# Mutating an antibody Fv against a Prevotellaceae immunity protein domain

The surface covered by the binder consisted mostly of helices, with a short adjoining loop, and mixed charged and hydrophobic side chains. It belonged to an Immunity protein 30 domain-containing protein from Prevotellaceae.

Target sequence, possibly one domain of the protein: MRTVHLERENENQSLIAINKDDEVEDSFCYKLFELGEFDVAKIQELVSYVSLNVLNNNEKNVLKWIIQGVNSCFAYHKDANDYYVIKNYSKKIEDKWGMEWEVVLNAALV

Starting antibody Fv: VH: QVQLQESGPGLVKPSQTLSLTCSFSGFPLFENASSFGWIRQPSGKGLEWLAHIYVNLVASYNPSLKSRLTISKDTSKNQVSLKITSVTAADTAVYFCAHEGLLLFPYAYWGQGTLVTVSS VL: DIQMTQSTSSLSASVGDRVTITCRASQSIDGDLNWYQQKPGKAVKLLIYYASKLQSGVPSRFSGSGSGTDYTLTISSLQQEDFATYFCQQDLDYPFTFGQGTKLEIK

Co-folded model of the target and the binder:
């Protein structure tokens, strides 16, 4: 068996690390990147986690990837030549991301 | 505990600038630099959202009033301020400040409001 | 602007009654709906956020439900202290609009 089940079966993954697990189909990143759904409750949980915990190096690397991915999704949404659409896009969601959530997440990267 | 208190002039003449201040205290340390909004209520009427100031000090305004509104925050004084230029009788209302918690969009904590009357 | 409509402006009920207050949005707001309680001379109090989440310190007799454009606030057993005006508010998009309010009067 080449596939490691330990992370899924142990269920001790951080709220950050589960976003890079492509078998977790209800994560914030899966919903946004694959389904075009910006799950406000899940980003709020992520911001809370980052605000209350010290991140290890793996969590920081995944967080960088998340931030870059979210910014790319907003860019693709606004690109008239791109098929990607954020289904529940609103100016408030984008403003909250860029002016508050992203600010807090970047602060955790030191 | 968490407290917000508005202060304002009480009475303002038409065409003048209305200035309001909200003093806040008692927030947990990690929410000390959080977001605030201003809401008003004319007598016997509903609530009207006016403005919001974010953690990075960028503001959003109600489009119907945008050219007359300025929201600002002075973290060193624990104060949020609102200015409304060129007031008319339509600006007579109770003015509330409110705090948006880090985790949620809603205004979780409100002041008791301050009445401002615009009259000649 | 997203308009929020509370079709009932005033409602009378007795202590112990189950009370339901409704709110309709002019377009789908995806559960970005808050409920507030306003009493004369007191600060406005958040009761329910994200349509159904109970704010800390709010009695469990308060609950919220709904999706899309139609939302409700329910008080399962009305108490004397629940005499107040109740507002819904959307915070999906600017401006963050409120319903006109429903005044709950205790018989």
């Amino acid at each position: 068996m080449r596939t490691v089940h330990l992370e899924r079966e142990n269920e001790n993954q951080s709220l950050i690390a589960i976003n890079k697990d492509d078998e977790v189909e209800d994560s914030f990143c899966y919903k946004l990147f694959e389904l075009g759904e910006f799950d406000v409750a899940k980003i709020q949980e992520l911001v809370s986690y980052v605000s209350l915990n010290v991140l290890n190096n793996n969590e920081k690397n995944v967080l960088k990837w998340i931030i870059q991915g979210v910014n790319s999704c907003f860019a693709y949404h606004k690109d008239a030549n791109d098929y990607y659409v954020i289904k529940n896009y609103s100016k408030k969601i984008e403003d909250k991301w860029g002016m508050e959530w992203e600010v807090v997440l970047n602060a955790a990267l030191v | 505990q968490v407290q917000l208190q508005e202060s304002g002039p009480g009475l303002v003449k038409p065409s003048q600038t209305l200035s309001l201040t909200c003093s806040f205290s008692g927030f947990p340390l990690f929410e000390n630099a959080s977001s605030f909004g201003w809401i008003r209520q004319p007598s016997g009427k509903g609530l009207e959202w006016l403005a919001h100031i974010y953690v990075n000090l960028v503001a959003s305004y109600n489009p119907s009033l945008k050219s007359r509104l300025t929201i600002s925050k002075d973290t060193s004084k624990n104060q949020v301020s609102l200015k409304i230029t060129s007031v008319t009788a339509a600006d007579t209302a109770v003015y509330f400040c409110a705090h948006e918690g880090l985790l949620l969009f809603p205004y979780a904590y409100w002041g008791q409001g301050t009445l401002v009357t615009v009259s000649s | 602007d997203i308009q929020m409509t509370q079709s009932t402006s005033s409602l009378s009920a007795s202590v112990g009654d189950r009370v339901t207050i409704t709110c309709r949005a002019s377009q789908s707001i995806d559960g970005d709906l808050n409920w507030y309680q306003q009493k004369p001379g007191k600060a406005v109090k958040l009761l329910i956020y994200y349509a159904s989440k109970l704010q800390s310190g709010v009695p469990s007799r308060f609950s919220g439900s709904g999706s899309g454009t139609d939302y409700t606030l329910t008080i399962s057993s009305l108490q004397q202290e629940d005499f107040a005006t109740y507002f819904c508010q959307q915070d999906l998009d600017y401006p963050f609009t409120f319903g006109q309010g429903t005044k709950l009067e205790i018989k």

Binder residues are marked HC (heavy chain) or LC (light chain), and unmarked residues belong to the target. Numbering is sequential along each chain and follows no antibody scheme. All structures and outcomes were computed predictions, untested by experiment.

## HC F105Y + LC D93N

The first mutant added a hydroxyl in CDR-H3 and removed a charge in CDR-L3. The starting design had no reliable placement on the target, so neither original residue had assignable contacts. Predicted binding was weaker. The mutant's placement was also uncertain, leaving the result unexplained.

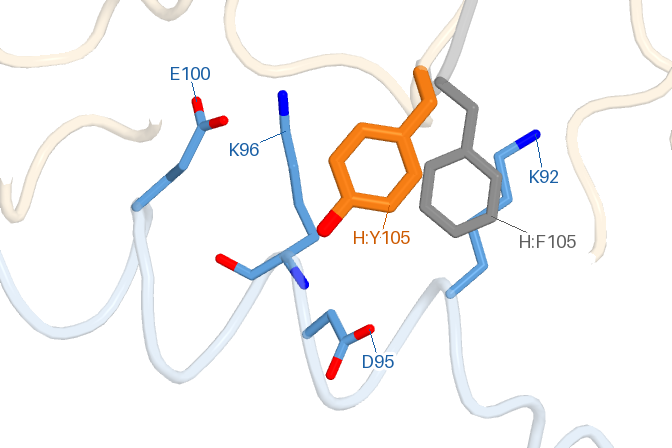
HC F105Y, with the old binder laid onto the new pose, showing the old side chain in gray, the new in orange, and target K92, D95, K96 and E100 in blue. Dashes in these pictures mark polar contacts in a single prediction; the discussion ignores those that don't recur across predictions.

## LC L92D

Aspartate replaced a CDR-L3 leucine whose partners were unknown. The predicted effect was negative, and leucine stayed. Burying a carboxylate is costly, but without a trustworthy pose that explanation remained a guess.

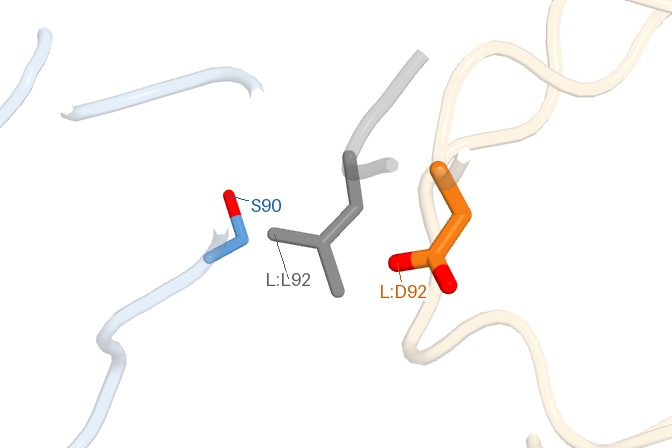
LC L92D beside target S90.

## HC N56W

A small CDR-H2 amide, likewise without defined contacts, became a bulky indole. This was predicted to weaken binding. No dependable pose emerged to show why, and the starting sequence remained the best design so far.

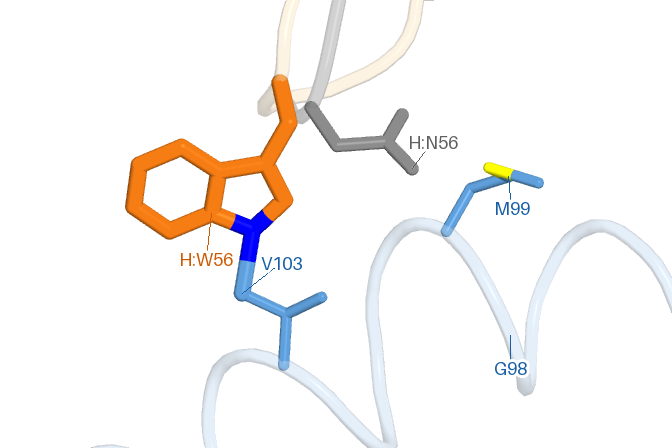
HC N56W with target G98, M99 and V103.

## HC V55H + HC S60Y

Two CDR-H2 residues with no established partners received polar aromatic side chains. Predicted binding improved, and both mutations were kept.

The binder now had a credible pose. HC H55 lay against target E100 and formed a backbone hydrogen bond with it, while HC Y60 hydrogen-bonded to D95 and rested on D95 and M99. Tyrosine plausibly suited an acid beside a methionine by offering both a hydroxyl and a nonpolar face, although neither mutation was tested alone.

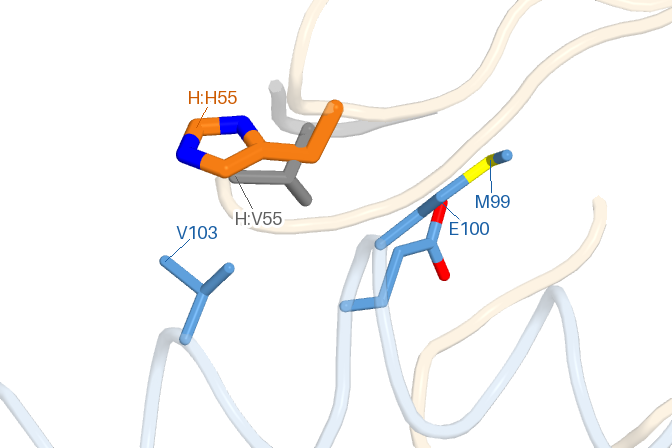
HC V55H with target M99, E100 and V103.

## HC N56D

HC N56, which now leaned on M99, was exchanged for its charged counterpart. The modelled interface deteriorated, so asparagine was retained. The binder could no longer be placed reliably. Together with the tryptophan result, this suggested a preference for a modest, neutral side chain.

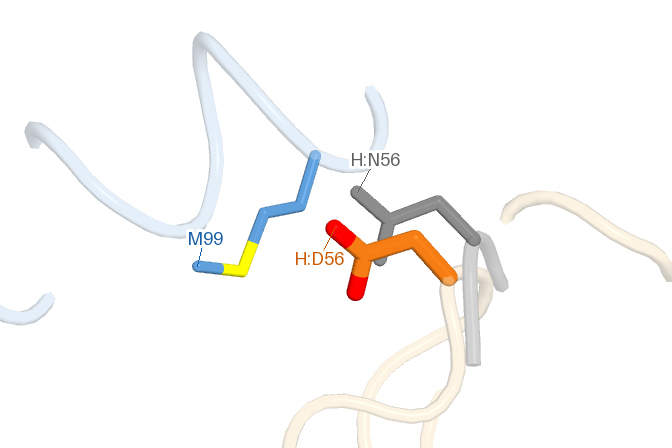
HC N56D beside target M99.

## LC D32L

Leucine replaced a CDR-L1 aspartate that only grazed S90. Predicted binding was stronger, and the mutation was carried forward.

LC L32 packed against V40, and new contacts joined HC L103 to V47 and LC Y50 to A41. Matching a nonpolar side chain to a nonpolar patch apparently outweighed the costs: HC S35 and HC H55 lost backbone hydrogen bonds to target E100, which now lay near the like-charged HC E100.

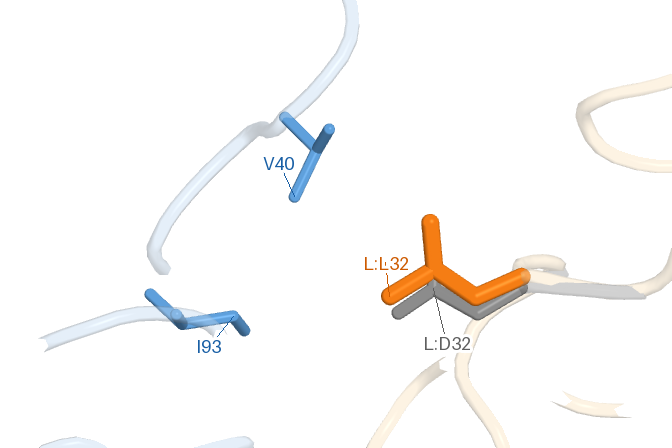
LC D32L with target V40 and I93, the old binder laid onto the new pose.

## HC A33L

In CDR-H1, an alanine in faint contact with target E100 was enlarged to leucine. Predicted binding improved greatly, making this the best design so far. Yet HC L33 merely brushed target M99 and E100, so the contacts did not explain the size of the gain.

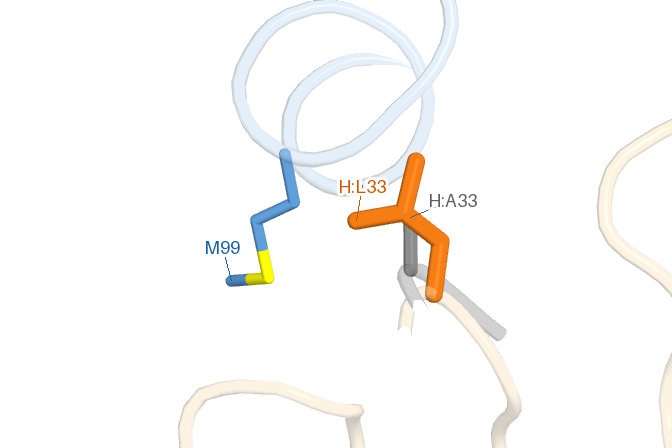
HC A33L beside target M99.

## LC D30Y

LC D30 in CDR-L1, which lay against N88 and hydrogen-bonded to it, became tyrosine. The predicted effect was positive, and tyrosine was adopted.

The ring kept the contact with N88, while the hydrogen bond moved to the K87 backbone. Elsewhere, LC D93 gained a hydrogen bond to the K92 backbone and HC L103 lost its backbone bond to Q44. Tyrosine's longer reach may have fitted the target loop better.

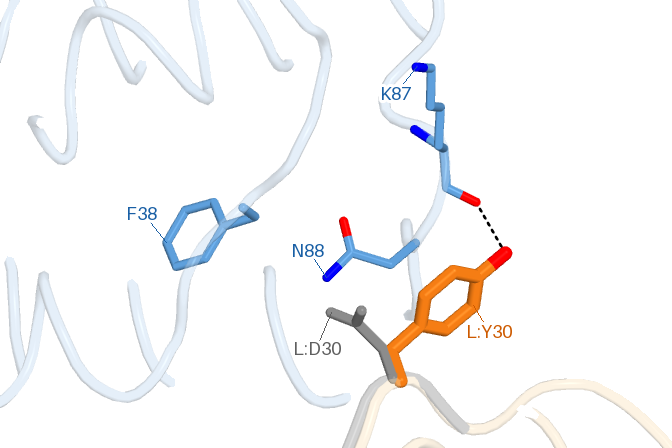
LC D30Y with target F38, K87 and N88.

## HC L102V + HC L104E + LC L92Y

Three CDR3 leucines changed together. HC L102 had no consistent partner, HC L104 touched Q44 and made a backbone hydrogen bond to K96, and LC L92 met S90 through packing and a backbone hydrogen bond. The modelled interface improved, and all three mutations were kept.

HC V102 contacted target E100 and made a backbone hydrogen bond to W101, while HC E104 retained only the K96 bond. LC Y92 spread across N88, Y89, S90 and I93, preserving the S90 bond and adding others to the backbones of N88 and Y89. HC L33 reached V103, LC L32 reached I93, and HC L103 regained its Q44 bond. Fuller coverage of the loop probably helped, but the individual contributions could not be separated.

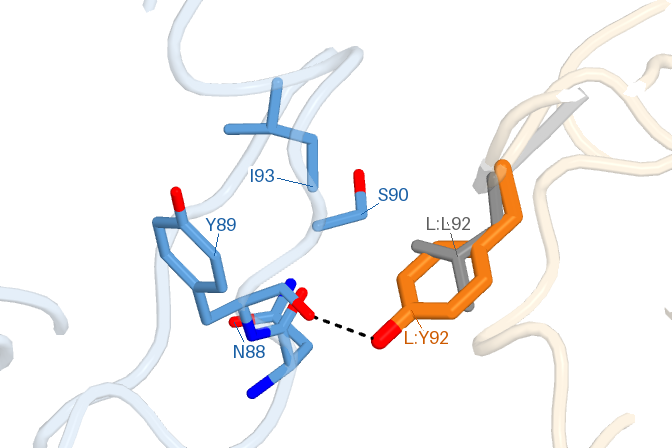
LC L92Y with target N88, Y89, S90 and I93.

## HC L29M + HC F105W + LC K53R

Of these three conservative mutations, two lay at the rim, where HC L29 skimmed S51 and LC K53 skimmed E45. HC F105 sat among V40, K92, K96 and W101, with a backbone hydrogen bond to K92. Predicted binding was essentially unchanged, and none was adopted.

The rim contacts stayed marginal. HC W105 added I93 as LC L32 lost it, so the larger ring may simply have traded one contact for another.

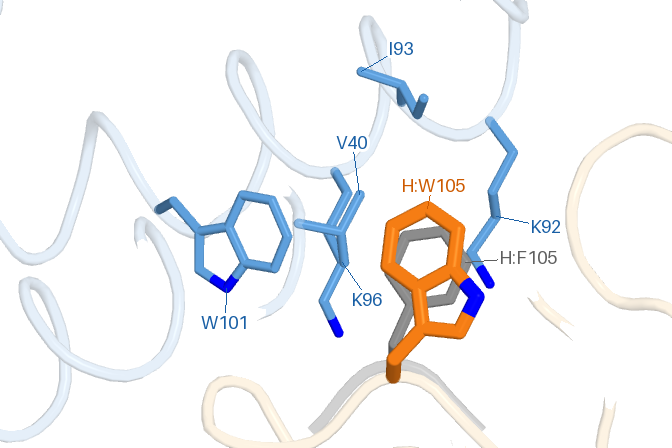
HC F105W among target V40, K92, I93, K96 and W101.

## HC V102Y

Tyrosine replaced HC V102, which touched target E100 and made a backbone hydrogen bond to W101. The predicted effect was about neutral, so valine stayed. The ring contacted target E100 and V104, but the W101 bond disappeared and HC F30 lost its packing against S51 and V104. Gains and losses seemed to cancel.

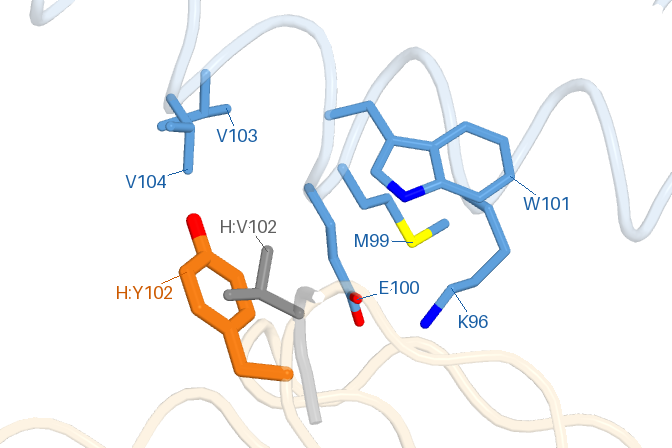
HC V102Y with target residues including E100, W101 and V104.

## HC E31A + HC F105Y

This mutant trimmed HC E31, which had no stable contact, and added a hydroxyl to HC F105 amid V40, K92, K96 and W101. Predicted binding hardly moved, and the pair was set aside.

HC A31 remained unengaged, while HC Y105 kept the packing but lacked the backbone bond to K92. This tolerance hinted that LC D93N had caused the first mutant's decline, although the surrounding sequence differed.

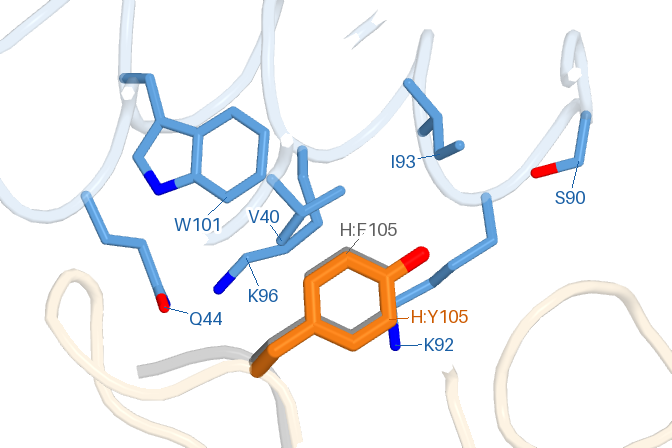
HC F105Y with target residues including V40, K92, K96 and W101.

## HC L33N + LC Y50T

Small polar residues replaced HC L33, which rested on V103, and LC Y50, which covered V40, A41 and Q44 and hydrogen-bonded to Q44. Predicted binding was reduced, and both mutations were discarded.

HC N33 only grazed target M99, E100 and V103, and LC T50 scarcely reached Q44. HC F30 also lost its packing, and HC L103 its Q44 bond. Poorer coverage of two nonpolar patches was a likely cause, with each mutation's share unknown.

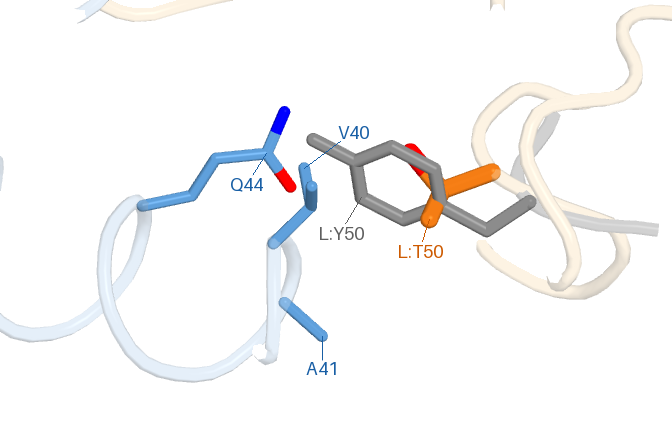
LC Y50T with target V40, A41 and Q44.

## HC F30T + HC E100I + HC F105V

Two rings and a charge were removed. HC F30 had contacted S51 and V104, HC E100 had formed salt bridges with K92 and K96 close to target E100, and HC F105 had nestled among V40, K92, K96 and W101. Predicted binding stayed about the same, and the best design so far stood.

HC T30 and HC V105 made no lasting contacts, and HC I100 just brushed K96. Backbone hydrogen bonds were reshuffled, with new ones from HC V102 to Q44 and LC D91 to K92, and HC L103 reached S51. These adjustments, with relief of repulsion between the glutamates, may have offset the losses.

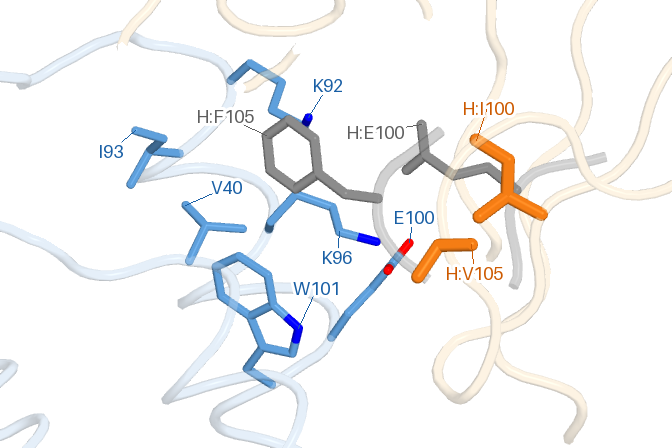
HC F105V + HC E100I with target V40, K92, I93, K96, E100 and W101.

## HC V58F + LC Y92W + LC D93Y

Larger aromatic residues entered three positions. HC V58 had touched M99, LC Y92 had spanned N88 to S90 and I93, and LC D93 had contacted S90 and hydrogen-bonded to the K91 backbone. Predicted binding was much weaker, and the mutant was dropped.

HC F58 still met M99, and LC Y93 lay against K91 without the hydrogen bond. LC W92 kept bonds to Y89 and S90 but packed only against S90. LC Y30 and LC Y50 lost their hydrogen bonds, and LC L32 left V40. The added bulk may have unseated the light chain, at a cost that a new salt bridge from LC D91 to K92 did not repay.

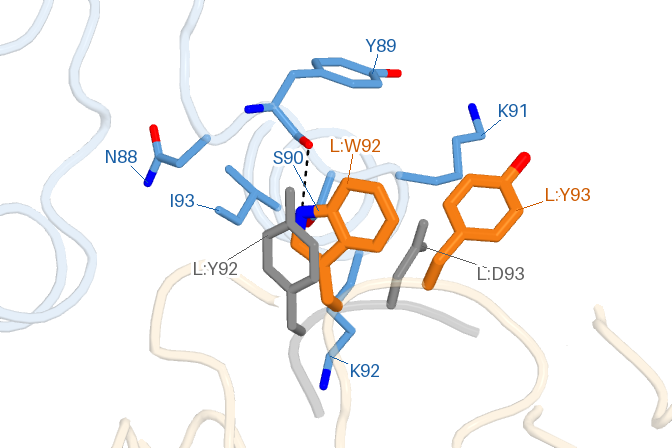
LC Y92W + LC D93Y with target N88 through I93.

## LC Y94K

Lysine replaced LC Y94, which lay along K91 and K92 and hydrogen-bonded to D95. The modelled interface deteriorated sharply, so tyrosine was retained.

LC K94 formed a salt bridge with D95 but gave up the packing. Although LC Y50 and LC D91 found new polar contacts, HC N56 lost its packing against M99, HC Y60 its packing against D95, and LC Y30 its K87 bond. Tyrosine probably fitted better because it could engage the acid while resting on both lysines without adding positive charge.

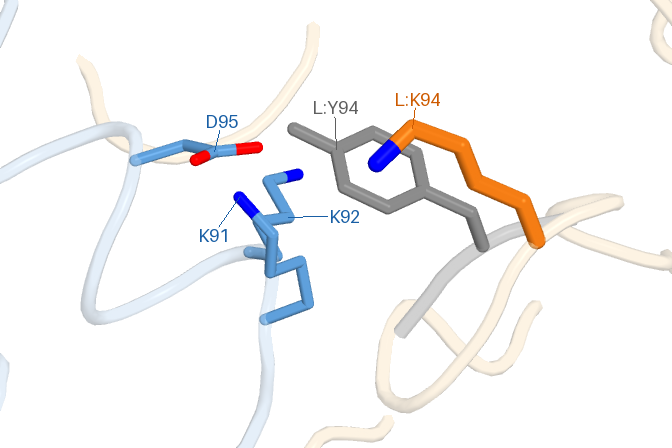
LC Y94K with target K91, K92 and D95.

## The resulting design and the target's preferences

The best design overall carried HC A33L + HC V55H + HC S60Y + HC L102V + HC L104E + LC D30Y + LC D32L + LC L92Y. Its interface was confidently modelled, and its predicted binding was far stronger than at the start.

Final sequence: VH: QVQLQESGPGLVKPSQTLSLTCSFSGFPLFENLSSFGWIRQPSGKGLEWLAHIYHNLVAYYNPSLKSRLTISKDTSKNQVSLKITSVTAADTAVYFCAHEGVLEFPYAYWGQGTLVTVSS VL: DIQMTQSTSSLSASVGDRVTITCRASQSIYGLLNWYQQKPGKAVKLLIYYASKLQSGVPSRFSGSGSGTDYTLTISSLQQEDFATYFCQQDYDYPFTFGQGTKLEIK

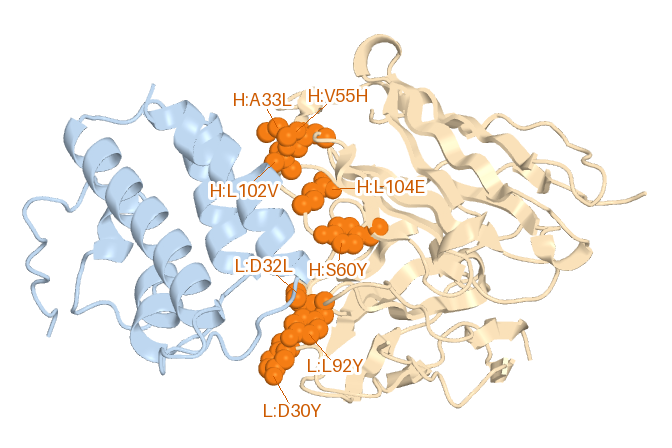
The whole final complex, with the target pale blue, the binder pale orange, and side chains that differ from the start as orange spheres.

The predictions favored tyrosines where packing and hydrogen bonding were available together: LC Y30 and LC Y92 along the target loop, LC Y94 and HC Y60 around D95, and LC Y50 at Q44. They also favored leucine at LC 32, facing V40 and I93, and at HC 33, facing V103. Single mutations supported LC Y30, LC L32, LC Y94 and HC L33, while the others rested on combinations. CDR-H3 supplied backbone hydrogen bonds to Q44, K92, K96 and W101, and tolerated varied side chains at HC 102 and HC 105.

The predictions argued against aspartate at LC 30, LC 32 or LC 92, aspartate or tryptophan at HC 56, and especially lysine at LC 94. They also disfavored placing small polar residues at both HC 33 and LC 50, or enlarging HC 58, LC 92 and LC 93 together. On this charged surface, well-fitted neutral side chains generally served predicted binding better than added charges.